Designing a minibinder for a surface of an archaeal phosphatase-domain protein

The site studied here, on an archaeal protein with a tyrosine-specific protein phosphatase domain, mixes aromatic and sulfur-containing side chains with charged groups and exposed backbone. A binder must cover the nonpolar patches without depriving the neighbouring polar groups of hydrogen-bonding partners. All structures below were modelled, and every effect on binding is a prediction rather than a measurement.

Target sequence: MIECFGIYIGDETDCFWNNRNGWSVVHACKHPCHCYAVGYKGNLHSNHPSYLIFRRESHLVLNLVDMDRLDNRFMHPIIMAFYSFMDEMEGQKILIHCNRGESRAPSLAILYLAKHASKIPNDSFKAAKQSFKKVYPLYNPGRGFSNYLQQYWNSL

Starting 67-residue binder: SRFKSMSREEKKEMLKEFFRKFPGFFSFFAHPEFLALFDDLDNLDLDFFDEQFLKFMYRLYKKFFLQ

Predicted complex (target, then binder):
């Protein structure tokens, strides 16, 4: 995992970190984290109360897949819950992870760092990405996240 | 890949070895039904896990046991 401006970004192997070291964790992946936190296989019904977001104490678990197209109706509530969690856990060790550490988790991190923490430019996704890649060179958003952040940057 | 050639028994043994070494892996956020599987690893039901999970566990097993 890599530290960027006081937060940590990682991959599926960093999901090992239990609360032994006082970490707060955002699990930015459906597999395995959302599935096994909520208790389902395959697809969850869209009317389930944890369909997008599940939280247990210092763990926020998000139903995120690195899809080629992202739907703002689902992404906007997820991002708002993520901001709220990050603001609540400010001052603690915070890990944001996904499976590869390349798209989902760092895409959430760039939003937080630009818009809530004011650590990188908020002018555009392009400007934020350029600055962020200097400290997190692994950033490689999938087509869905790249297009979504480009389109919705000013409203997130 | 090695995962494709693994027998059902080899996949089960992989999970048992992993969870014996790392017993707290999901303990703080996982659903109680999932956590109950770790109470009796000798009777672990492989059919509880889908293919996606078994592939994920194989990637972790390879990193921590085979490297």
């Amino acid at each position: 995992m890599i530290e960027c401006f006081g937060i940590y970004i990682g991959d599926e192997t960093d999901c090992f970190w239990n609360n032994r070291n006082g970490w707060s964790v955002v699990h930015a992946c459906k597999h395995p984290c959302h599935c096994y936190a909520v208790g389902y296989k395959g697809n969850l019904h869209s009317n389930h109360p944890s369909y997008l977001i599940f939280r247990r104490e210092s763990h926020l678990v998000l139903n995120l897949v690195d899809m080629d197209r992202l739907d703002n109706r689902f992404m906007h509530p997820i991002i708002m819950a993520f901001y709220s969690f990050m603001d609540e856990m400010e001052g603690q060790k915070i890990l944001i992870h996904c499976n590869r550490g390349e798209s989902r988790a760092p895409s959430l991190a760039i939003l937080y760092l630009a818009k809530h923490a004011s650590k990188i430019p908020n002018d555009s996704f392009k400007a934020a990405k350029q600055s962020f890649k200097k400290v997190y060179p692994l950033y490689n958003p999938g087509r869905g996240f790249s297009n979504y952040l480009q389109q919705y940057w000013n409203s997130l | 890949s090695r995962f494709k050639s693994m027998s059902r028994e080899e996949k089960k043994e992989m999970l048992k070895e992993f969870f014996r070494k790392f017993p707290g892996f999901f303990s703080f956020f996982a659903h109680p039904e999932f956590l109950a599987l770790f109470d009796d690893l000798d009777n672990l039901d492989l059919d509880f896990f889908d293919e996606q999970f078994l592939k994920f566990m194989y990637r972790l097993y390879k990193k921590f046991f085979l490297q």

Each trial was compared with the parent sequence, the best design up to that point. Mutations always refer to the binder, and trials combined several of them, so no outcome could be assigned to one alone.

Trial 1. F18M, P32E, F34P and F64L were introduced together. Binder F18, F34 and F64 had rested against target F16, Y36 and T13, respectively, while binder P32 grazed target R56. The variant ranked far lower, with no reliable bound structure. Losing aromatic surface may have contributed, as may placing a proline in helix 3.

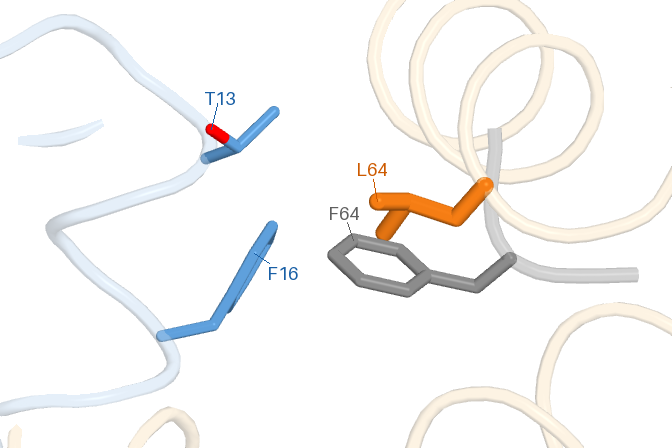
F64L beside target T13 and F16, with the old side chain in gray, the new one in orange and target residues in blue. Only one of the repeated predictions is pictured each time, with dashes for its possible hydrogen bonds; a bond that most other predictions lack is treated as absent in the text.

Trial 2. F29L and A30L altered the loop after helix 2. Binder F29 had contacted target H27, C33, A37 and H59, and both residues hydrogen-bonded to target R56 through backbone. The pair was predicted to impair binding severely, and the model could not settle on a complex. In this parent, leucine perhaps could not replace the ring's broad contact.

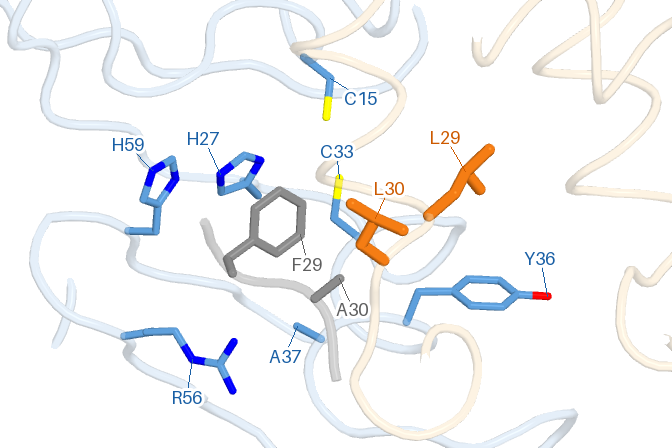
F29L and A30L, overlaid on the parent's pose, near target H27, C33, A37 and R56.

Trial 3. F22S and F26I replaced a loop ring lying against target F16 and a helix 2 ring touching target P32. This design came out far behind in the prediction and could not be placed with confidence. Serine in particular would offer target F16 little nonpolar cover.

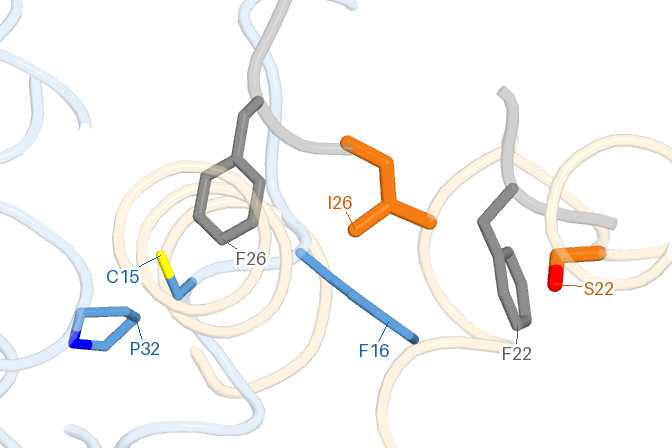
F22S and F26I, overlaid on the parent's pose, with target C15, F16 and P32.

Trial 4. A30I changed the loop residue with a backbone bond to target R56, and L60K changed a helix 4 leucine adjoining target T13. The result ranked much worse, and its binding mode was uncertain. A branched side chain may have strained the loop, or lysine's charge may have been awkward to bury.

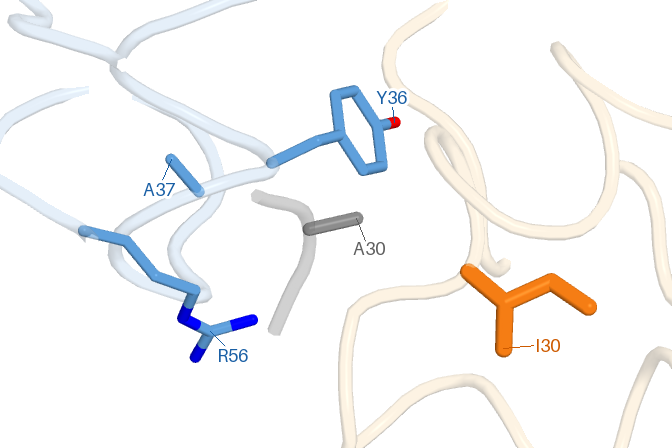
A30I, overlaid on the parent's pose, near target Y36, A37 and R56.

Trial 5. F34L and L60F exchanged residue types between binder positions touching target Y36 and T13, respectively. The exchange was predicted to weaken binding greatly, leaving no dependable pose. Both sites stayed hydrophobic, which suggested that shape mattered too.

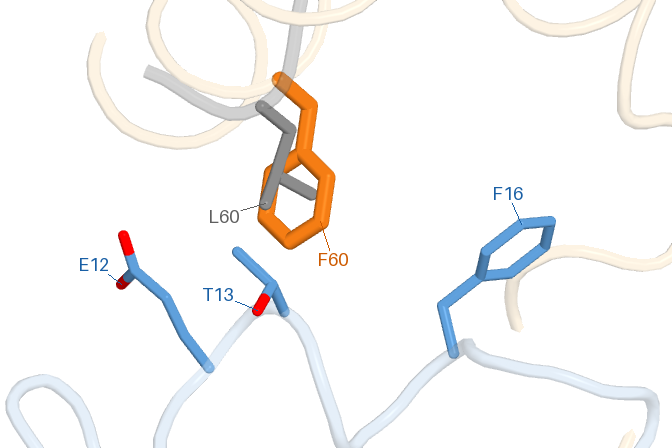
L60F beside target E12, T13 and F16.

Trial 6. F28L replaced a helix 2 ring contacting target N19 and H59, and K63N shortened a helix 4 residue hydrogen-bonded to target T13. The variant was predicted to bind more weakly. Binder L28 kept the same partners, but N63 only brushed target T13, so the missing hydrogen bond or the smaller surface at position 28 could have been responsible.

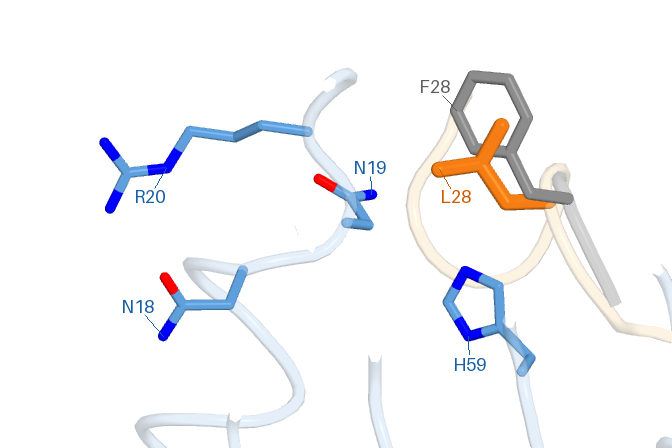
F28L among target N18, N19, R20 and H59.

Trial 7. The next mutations were F22Y, F25L, H31F and D50Y. Binder F22 and F25 had covered target F16, H31 had made a backbone-to-backbone bond with target Y36 beside V38 and G39, and D50 had skimmed target Y36, K41 and G42. The design ranked far lower and yielded no trustworthy complex. Disturbed packing around target F16 and crowding near Y36 were both plausible causes.

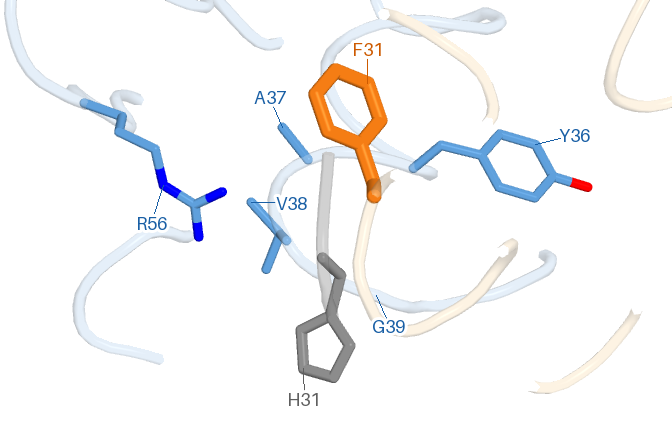
H31F, overlaid on the parent's pose, near target Y36, V38 and G39.

Trial 8. G24P and F28Y both fell in helix 2, where the glycine had no lasting target contact and the phenylalanine met target N19 and H59. In the prediction this pair finished far behind, without a well-defined pose. Proline may have distorted the helix, or the added hydroxyl may have lacked room.

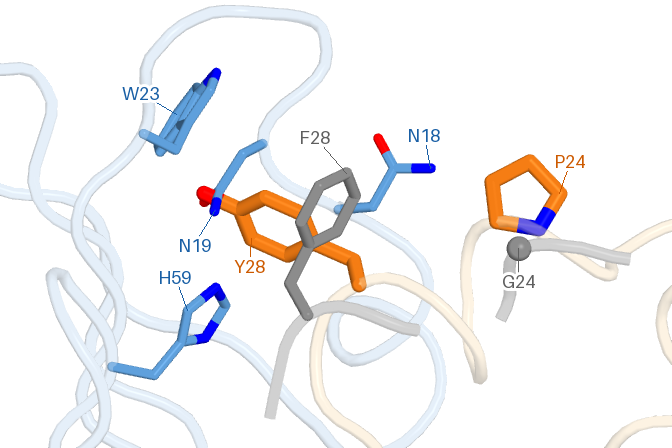
F28Y and G24P, overlaid on the parent's pose, near target N19, W23 and H59.

Trial 9. S27E changed a helix 2 serine with no regular target partner, and L60N made the leucine beside target T13 polar. The combination was predicted to improve binding and became the parent sequence. Binder E27 made no lasting contact, but N60 hydrogen-bonded to target E12 and T13 and lay against E12 and F16. A small neutral amide plausibly suited this polar spot better than leucine, lysine or phenylalanine. Elsewhere, binder F28 took over the contact with target H27 from F29.

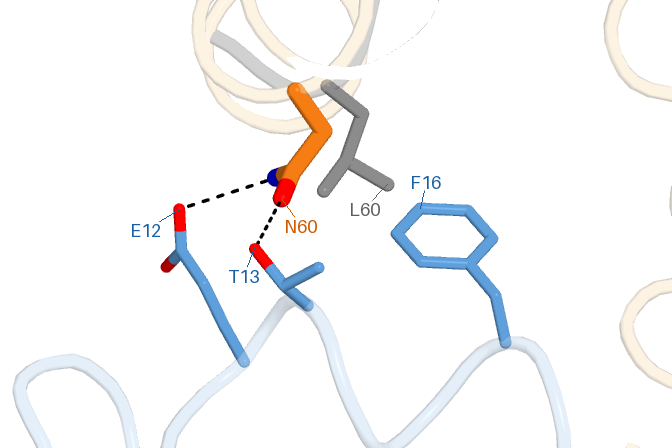
L60N beside target E12, T13 and F16.

Trial 10. F29L and A30L were applied again. In the new parent, binder F29 touched target C33, Y36 and A37, while A30 had no consistent partner. This time the pair ranked higher, and both mutations were retained. Binder L29 contacted target C33 and Y36, and L30 lightly touched Y36 and R56. These contacts did not explain the gain, although with binder F28 now reaching target H27, the ring at position 29 may have become dispensable.

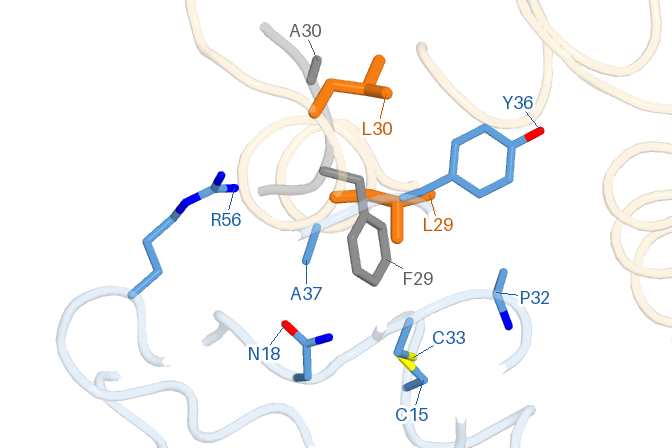
F29L and A30L near target C33, Y36, A37 and R56.

Trial 11. F28T, H31D, F49V and N60V were combined. Binder F28 now spanned target H27, C33, A37, H59 and V61, with a backbone bond to R56. Binder H31 grazed target R56, F49 leaned on target Y36, and N60 bonded to target E12 and T13. Predicted binding was much weaker, and no convincing complex emerged. The smaller side chains probably sacrificed packing, and valine could not reproduce the amide's hydrogen bonds.

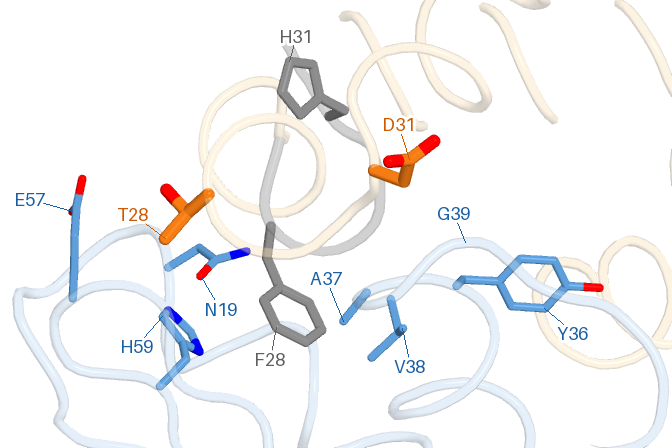
F28T and H31D near target N19, Y36, G39 and H59.

Trial 12. F28M, E33K, F48E and F64M followed. Binder F28 held the broad contact just described, and E33 in helix 3 had no stable partner. Binder F48 touched target Y36 and made a backbone bond with K41, while F64 lay against target T13 and F16. The variant came out ahead in the prediction, and all four mutations entered the parent sequence. Binder M28 contacted target R20 and H59, K33 bonded to the backbone of target G39, E48 kept the bond to K41, and M64 additionally reached target W17. Binder H31 also regained its backbone bond with target Y36. The long, flexible methionines and the new polar contact may have improved the fit.

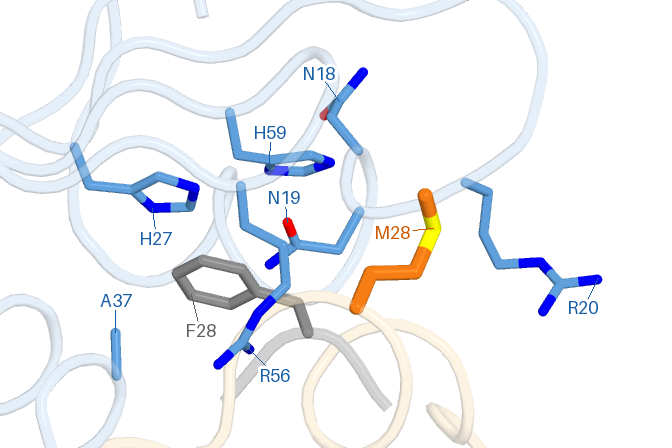
F28M among target R20, H27, R56 and H59.

Trial 13. K4E, in the first loop, and E17D, in helix 1, changed residues that did not regularly meet the target. The ranking was essentially unchanged, and the parent was kept. Neither replacement engaged the target, consistent with tolerant positions outside the interface.

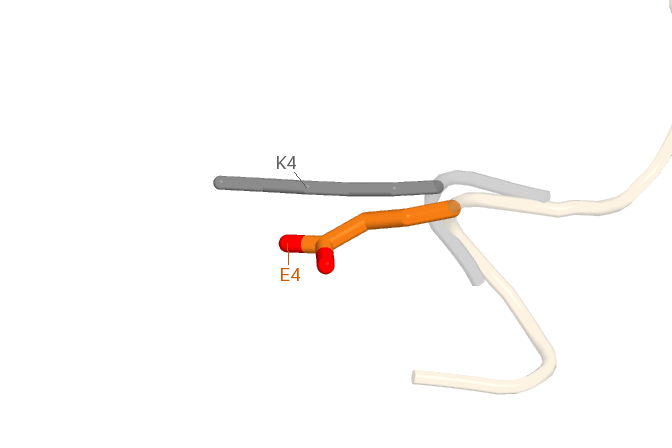
K4E, with no target residue close enough to be drawn.

Trial 14. M28L, E48Y, F53R and F56Y altered the binder's contacts with target R20 and H59 (position 28), K41 (48), P32 and Y36 (53), and E12, F16 and P32 (56). The design ranked far worse and had no credible bound arrangement. Adding a charge and a hydroxyl where helix 4 covered target P32 may have been costly.

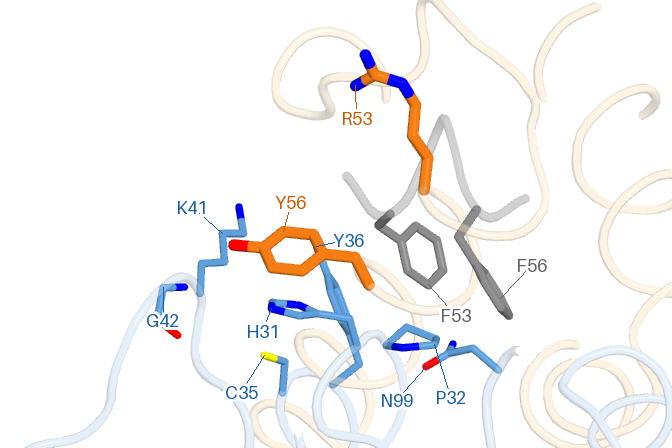
F56Y and F53R, overlaid on the parent's pose, near target H31, P32 and Y36.

Trial 15. F18Y modified the helix 1 ring against target F16, and P32K replaced a binder proline just within reach of target R56. The variant ranked about level with the parent, which was retained. Binder Y18 preserved the aromatic contact, and K32 found no regular partner. Binder N60 lost its bond to target T13 as K63 moved against that residue, suggesting that this particular bond was replaceable.

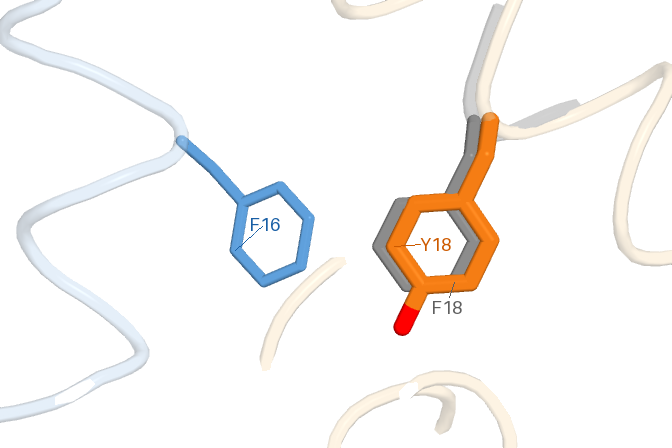
F18Y beside target F16.

Trial 16. F25Y, L30Q, F56I and M64S were made together. Binder F25 had touched target C15 and F16, and L30 had a backbone bond with target R56. Binder F56 had covered target E12, F16 and P32, and M64 target T13, F16 and W17. The set was predicted to impair binding sharply. Although binder Y25 extended to target C33 and Y36, Q30 only grazed target R56, I56 traded target E12 for H31, and S64 kept only W17. Backbone bonds from binder H31 to target Y36 and from E48 to K41 also vanished, and these losses probably outweighed the added contacts.

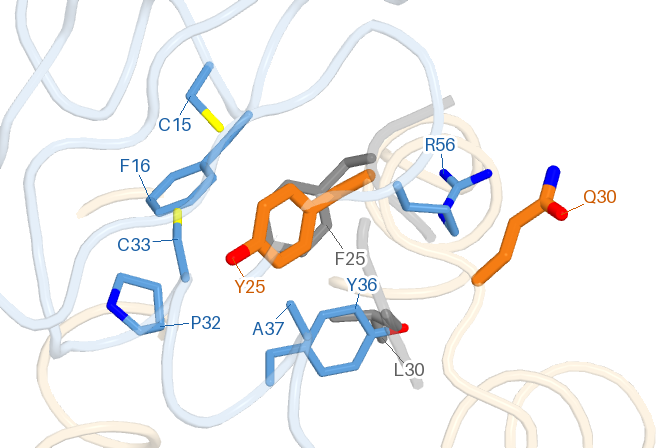
F25Y and L30Q near target C15, F16, C33, Y36 and R56.

The best design came from trial 12 and carried S27E, F28M, F29L, A30L, E33K, F48E, L60N and F64M. It ranked far higher than the start, with a confidently predicted interface.

Final sequence: SRFKSMSREEKKEMLKEFFRKFPGFFEMLLHPKFLALFDDLDNLDLDEFDEQFLKFMYRNYKKMFLQ

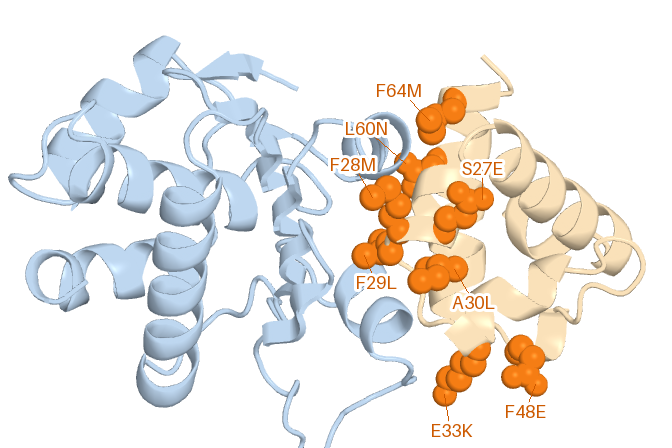
The final complex, with the target in pale blue, the binder in pale orange and side chains differing from the start as orange spheres.

For this target, the predictions favored hydrophobic cover around target F16, supplied by aromatics at binder positions 18, 22, 25 and 56 and methionines at 57 and 64. They favored phenylalanines at binder 34, 49 and 53 against target Y36 and, in the final context, methionine at 28 and leucines at 29 and 30 near target H27, R56 and H59. The favored polar contacts joined binder N60 to target E12 and T13, binder R59 to target E12, and binder K33 to target G39, alongside backbone bonds with target Y36, K41 and R56. The predictions disfavored combinations that put proline into helices 2 or 3, shrank binder positions 22 or 64, placed lysine, phenylalanine or valine at 60, or altered the rings at 53 and 56. Each preference was conditional on its surroundings, since the same pair of leucines ranked far lower in one parent and higher in another.